# Fitting a minibinder to a Lichenihabitans virulence factor

The binder covers a surface of its target, a Lichenihabitans virulence factor, where strands bearing a tryptophan and aliphatic side chains meet helical segments and an aspartate-rich loop.

Target sequence: MADLYVLSWRDIPAQVIVRDGLRTITRDLPKRFSDAIGRAASREGPAGIDDDPSQWRESAARRCSDDLEAAARDAIDEIERNYDGKMLAELSAAAGHSRPLTLR

Starting binder, 89 residues: SERLEKLLDFEEKLEEVLKKMKSPYDEKLIIILLIIITQFDVEELKEVIKIIEKMAEFYAKKGDKDKAEALNRVAKFSKKLLEMKKEKQ

In silico complex, binder last:
């Protein structure tokens, strides 16, 4: 059994981590995610991505199979399906926050 | 050991990123470093901070203010992260 979690900046995913106690593997999300993080951080001026480490958030770990490569690949595929270009653009425009708007 | 190899790999990656960096505010390259740094445990992170600070001093003495500034940004983040991780222990 292994544990899988996602590292995000605010609500924008950046990396998948899978660990089984002996091994840890990491897989970066495609470049469009780090690009979105950069755009989101720039909206708040010079404070930048490196100002507050608490903005880097780890998801709760979830159990996955001992096939660490397959688990990471499946997680990335799922994230890519859920975060299309419009979603990432909206997240970037909202400084990385996925909050419902009271007005659109 | 495995821990030492992780630290040497980090130092090599850090040099690779710095070679590509055009500005101390190249956020894409900073993001790459920050992602890597978040994965170190408390003991590893203490050593990582020493590596970053030593390299910042090297570039400062060489007169490369941009690289030194970028490394100081990353060191500052790493120290804040270290304190956060200590609180989780």

Initially, binder helix 2 lies across target Ile37, Ile49 and Trp56, while helix 4 follows target Asp50 to Ser54. All structures and outcomes here are computed predictions, not experimental measurements. Each trial makes one or more swaps in the parent, the best design so far.

## Trial 1

The Glu27Asp + Leu34His variant is predicted to associate far less readily than the parent. Binder Glu27 only grazes target Ile49, but Leu34 rests against target Ile49, Asp50 and Trp56. Polar histidine may suit that largely hydrophobic patch poorly, although the variant cannot be placed reliably and neither swap is tested alone. The parent stays.

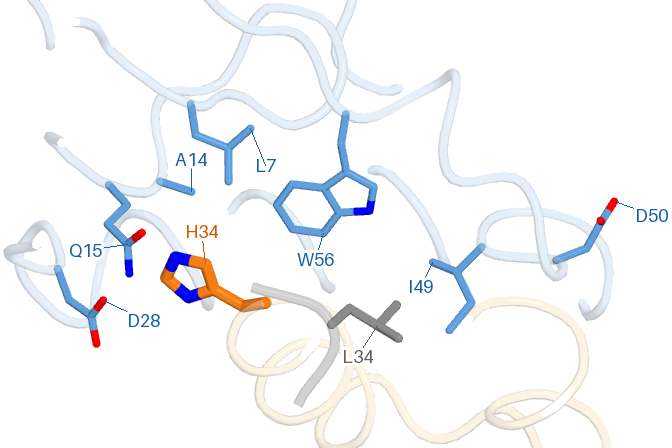
Leu34His near target Ile49, Asp50 and Trp56, with the old side chain gray, the new one orange and target residues blue. Dashes in these pictures mark polar contacts in a single prediction; the discussion ignores those that don't recur across predictions.

## Trial 2

Against the target, Glu27Tyr + Ile35Val performs better than the parent in the model. Binder Tyr27 hydrogen-bonds to target Asp35 and lies against Gly38, where the missing side chain may leave room for a ring. Binder Val35 trades target Ala14 for Leu7, keeping Gln15 and Trp56, and binder Ile30 gains target Ile49. Either swap could be responsible, and both carry forward.

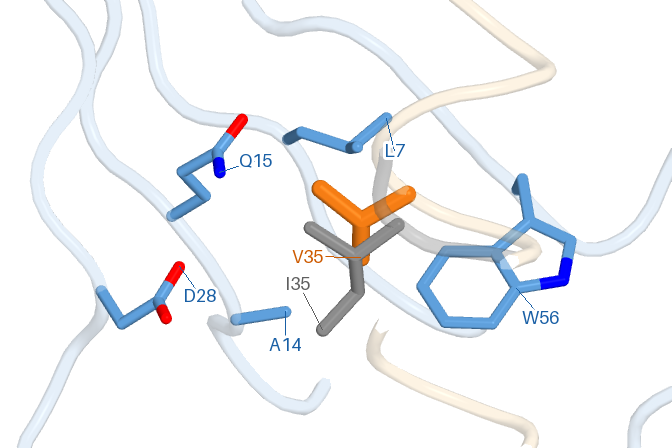
Ile35Val beside target Leu7, Ala14, Gln15 and Trp56.

## Trial 3

With Val35Leu, predicted binding goes up. Leucine keeps target Trp56 but loses Leu7 and Gln15, while binder Tyr27 and Thr38 release target Asp35 and Trp56, respectively. These lost contacts do not explain the gain, though leucine's greater preference for helices might. Leu35 joins the parent.

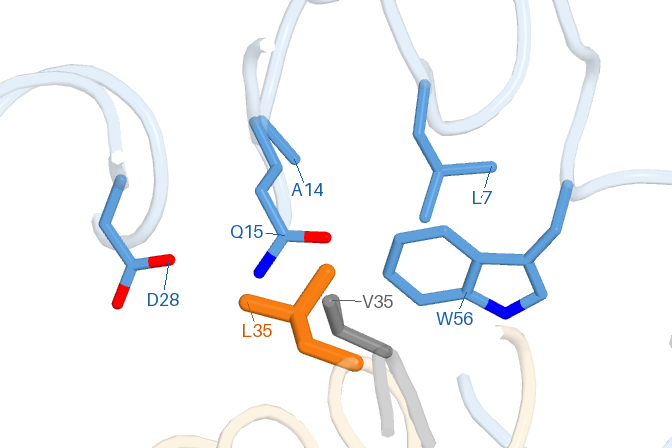
Val35Leu with target Leu7, Gln15 and Trp56.

## Trial 4

As for Lys88Ile, the binder ends up with weaker predicted binding. Neither side chain at this helix 4 position touches the target consistently, and binder Lys80 even gains a salt bridge to target Asp51. The contacts leave the loss unexplained, and the swap is dropped.

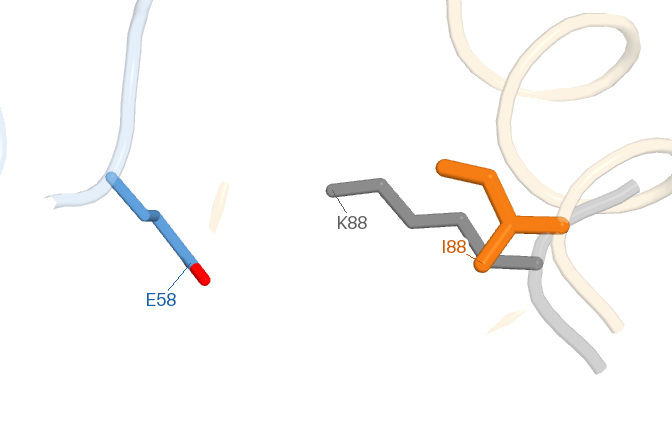
Lys88Ile with target Glu58.

## Trial 5

As the model sees it, Lys28Asp + Leu34Ile is a gain for binding. Binder Lys28 forms a salt bridge with target Asp35 but sits near the like-charged Lys31, whereas Asp28 has no steady partner here. Binder Ile34 retains target Ile49, Asp50 and Trp56, while binder Ile31 gains target Trp56 and Thr38 gains target Leu7. Reduced repulsion or better packing could contribute. Both swaps are kept.

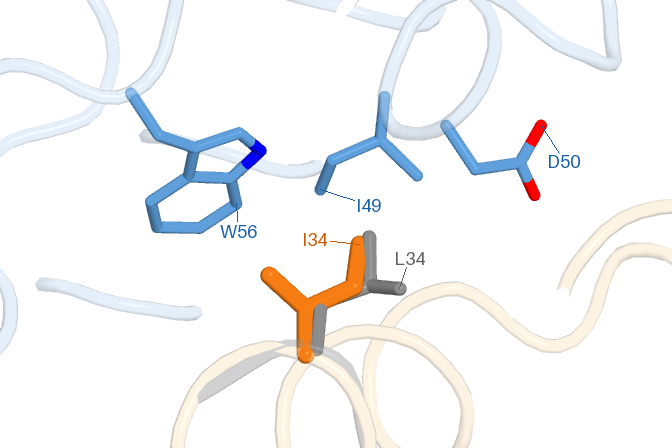
Leu34Ile beside target Ile49, Asp50 and Trp56.

## Trial 6

The Tyr27Asn + Lys62Ala variant is expected to associate less readily than the parent. Binder Tyr27 now touches target Gly38, Ser42 and Ile49. The smaller asparagine loses Ser42, and binder Ile30 loses target Asp50. Binder position 62, in helix 3, makes no lasting contact either way, so reduced packing is a plausible but unproven cause. Neither swap is kept.

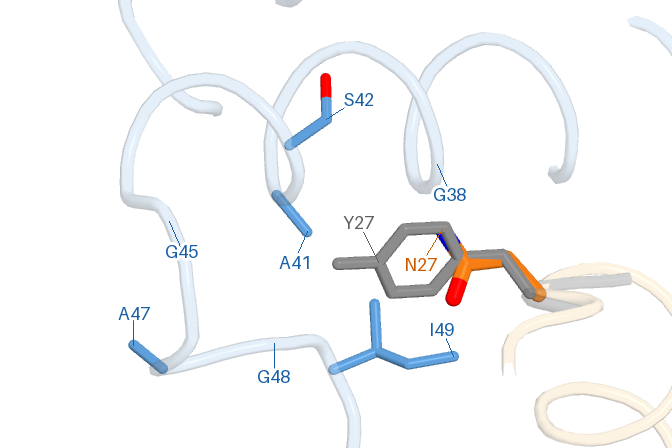
Tyr27Asn near target Gly38, Ser42 and Ile49.

## Trial 7

Ser23Asp + Gln39Leu is predicted to perform better than the parent. Binder Gln39 only skims the target's strands, whereas leucine settles against target Ile17 and Thr26. Binder loop position 23 has no regular partner before or after. A nonpolar side chain probably suits this strand surface, though its effect is not isolated. Both swaps enter the parent.

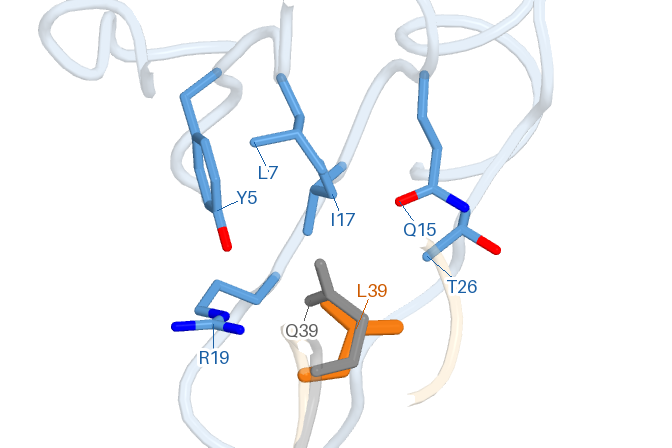
Gln39Leu with target Ile17, Arg19 and Thr26.

## Trial 8

With Ile30Val + Leu35Glu, computed binding goes down sharply. Binder Leu35 touches target Gln15 and Trp56 in this parent. Glutamate holds neither, perhaps because burying its charge is costly. The binder moves, with Val30 leaving target Asp50 and meeting Ser34, Ile37 and Trp56 alongside Ile49. The parent stays.

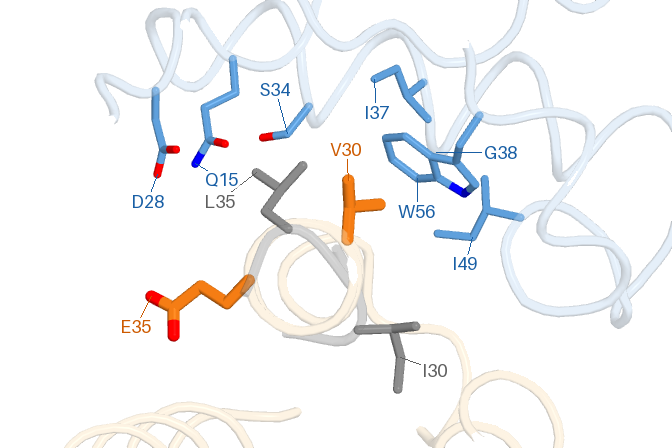
Ile30Val + Leu35Glu among target Gln15, Ile37, Ile49 and Trp56.

## Trial 9

As for Leu35Phe + Leu81Ala, the design ends up binding far worse in the model. The binder repositions, and its Phe35 loses target Gln15 and Trp56, while its Ala81 still touches target Pro53. The ring may be too bulky, or alanine may cover the proline too thinly. Both swaps are discarded.

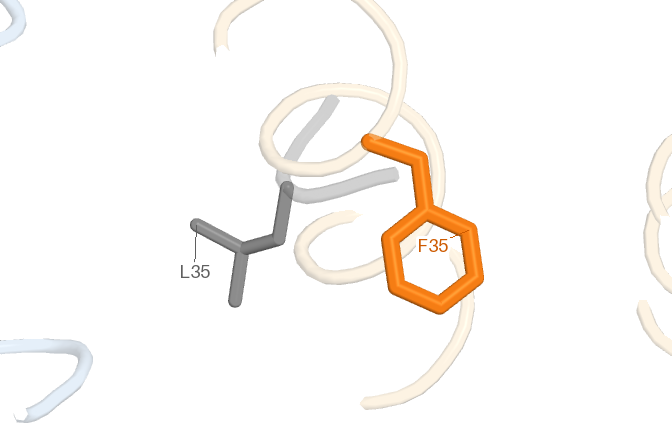
Leu35Phe with the old binder laid onto the new pose and no target residue close enough to draw.

## Trial 10

By the model's reckoning, Arg73His + Lys80Tyr is a large loss for binding. Binder His73 still touches target Asp50, but without arginine's salt bridge. Binder Tyr80 meets target Asp52 and Pro53 but lacks lysine's hydrogen bond to the target Asp51 backbone. The binder shifts, suggesting that positive side chains help hold helix 4 against the acidic loop. The parent is retained.

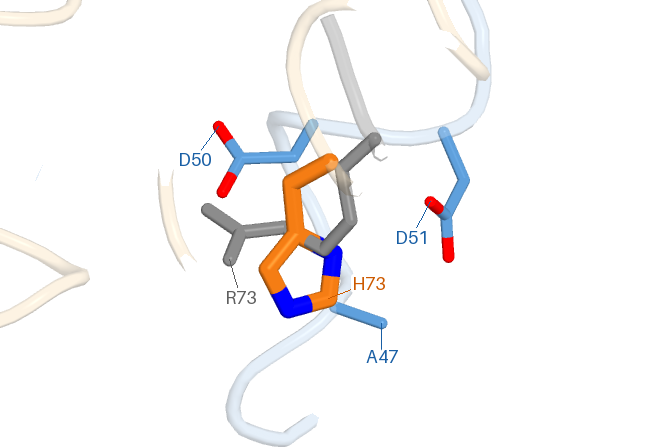
Arg73His near target Ala47, Asp50 and Asp51.

## Trial 11

The Tyr27Trp + Leu35Asn variant is predicted to associate much less readily than the parent. Binder Trp27 keeps target Gly38 but loses the hydrogen bond to target Asp35 that tyrosine again makes in this parent. Binder Asn35 leaves target Trp56 and merely brushes Gln15. Either loss could explain the binder's altered placement, and neither swap carries forward.

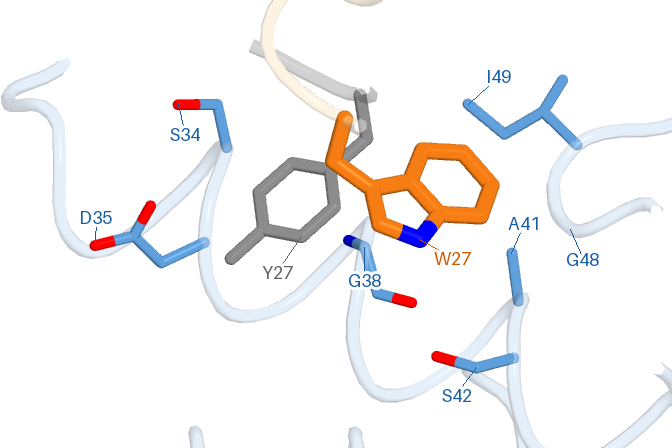
Tyr27Trp beside target Asp35, Gly38 and Ile49.

## Trial 12

Against the target, Ile30Asn + Leu35Asn performs far worse than the parent in the prediction. Binder Ile30 normally covers target Ile49 and Asp50, and Leu35 covers target Gln15 and Trp56. Both asparagines make only glancing contacts as the binder moves. Helix 2 probably needs the nonpolar surface that these amides remove. The parent stays.

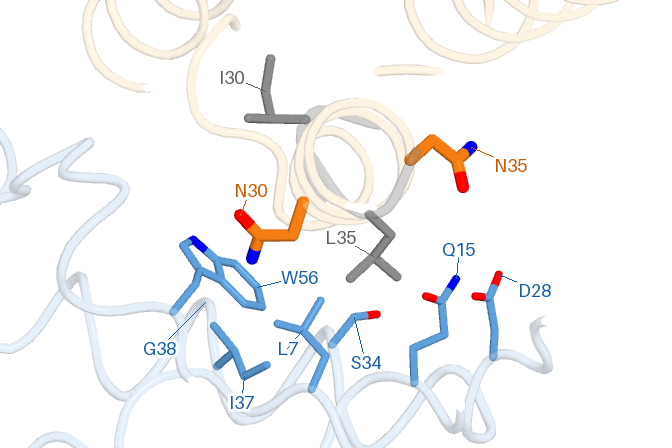
Ile30Asn + Leu35Asn with target Gln15, Ser34, Ile37 and Trp56.

## Trial 13

With Phe77Leu + Leu81Val, predicted binding falls steeply. In the parent, Phe77 spans target Asp50, Asp52, Pro53 and Trp56, while Leu81 leans on target Pro53. Two smaller side chains may underfill this patch, but the variant has no dependable placement to confirm it. Both swaps are dropped.

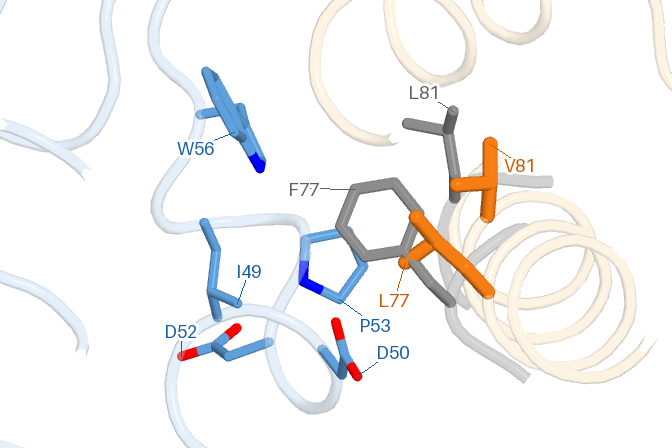
Phe77Leu + Leu81Val near target Asp50, Pro53 and Trp56.

## Trial 14

As for Tyr25Met, the binder ends up with much weaker modelled binding. Its loop residue Tyr25 lies against target Pro46 and Ala47, whereas methionine only grazes Pro46, and the binder shifts. This lone swap isolates position 25, where a flat ring probably fits the proline better than a flexible chain does. Tyr25 stays.

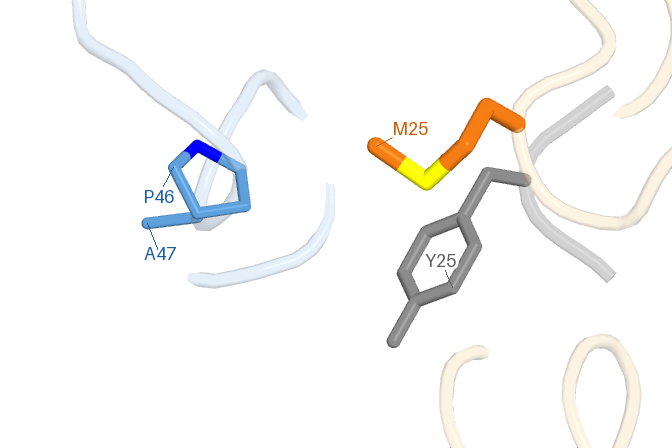
Tyr25Met beside target Pro46 and Ala47.

## Trial 15

In the model's view, Ile31Val + Leu81Phe is a heavy loss for binding. Binder Ile31 reaches target Ser34, Ile37, Ile49 and Trp56, but in the rearranged complex valine only brushes target Asp28. Binder Phe81 keeps target Pro53. Shortening a central side chain may be the cause, though the added bulk at 81 could also displace the binder. Neither swap is kept.

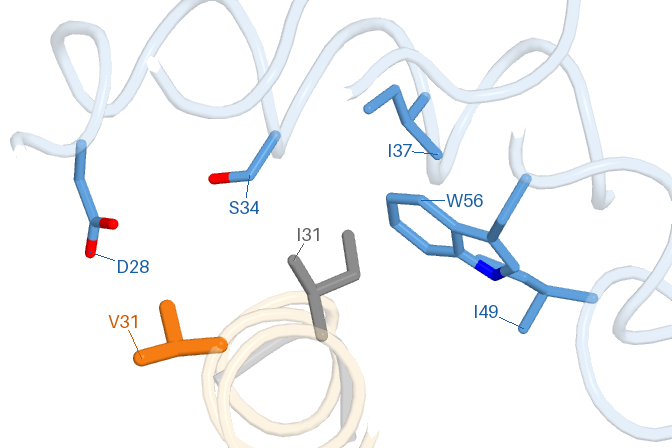
Ile31Val with target Asp28, Ile37, Ile49 and Trp56.

## Trial 16

The Ile34Phe + Leu35Ser variant is computed to associate far less readily than the parent. Binder Phe34 keeps target Asp50 and Trp56 but loses Ile49. Binder Ser35 retains leucine's partners and adds a hydrogen bond to target Gln15. The binder moves, however, and its Tyr25 leaves target Pro46 and Ala47. New polar contacts apparently cannot repay the lost packing, and the parent stays.

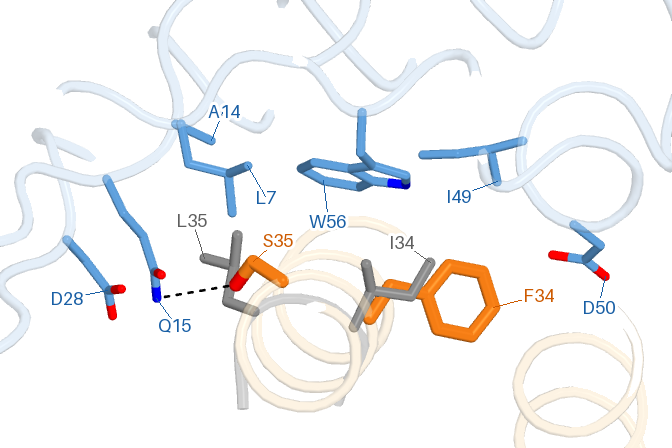
Ile34Phe + Leu35Ser among target Gln15, Ile49, Asp50 and Trp56.

## What this target wants from a binder

The best design comes from trial 7 and is predicted to bind far better than the start. It carries Ser23Asp + Glu27Tyr + Lys28Asp + Leu34Ile + Ile35Leu + Gln39Leu.

Final binder: SERLEKLLDFEEKLEEVLKKMKDPYDYDLIIILILIITLFDVEELKEVIKIIEKMAEFYAKKGDKDKAEALNRVAKFSKKLLEMKKEKQ

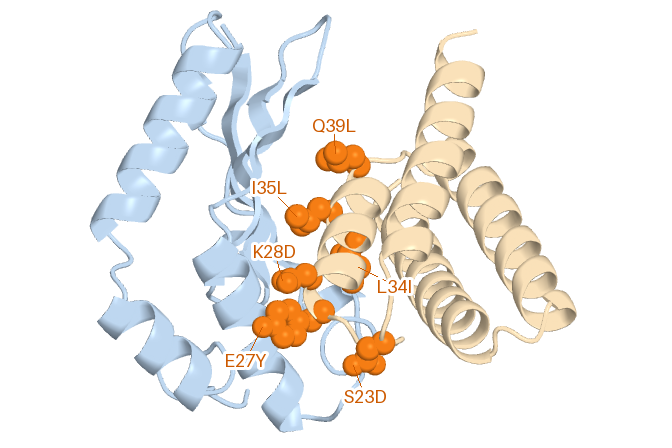
The final complex, with the target pale blue, the binder pale orange and side chains that differ from the start as orange spheres.

The predictions favor an aliphatic face on binder helix 2: isoleucines at 30, 31 and 34 around target Ile49, Leu35 against target Trp56, and Leu39 on target Ile17 and Thr26. Nearby, they favor binder Tyr25 on target Pro46 and Ala47, and binder Tyr27 on target Asp35 and Gly38. Binder Asp28 is a compromise, ending in a salt bridge with target Lys31 but close to the like-charged Asp35.

On binder helix 4, the predictions favor positive Arg73 and Lys80 facing the acidic loop, with aromatic Phe77 and mid-sized Leu81 over target Pro53.

They disfavor polar or aromatic replacements at binder positions 34 and 35, shrinking the hydrophobic side chains at the interface, removing the two positive charges together, and replacing Tyr25 with methionine. Only the last is tested alone, so the other warnings rest on paired swaps.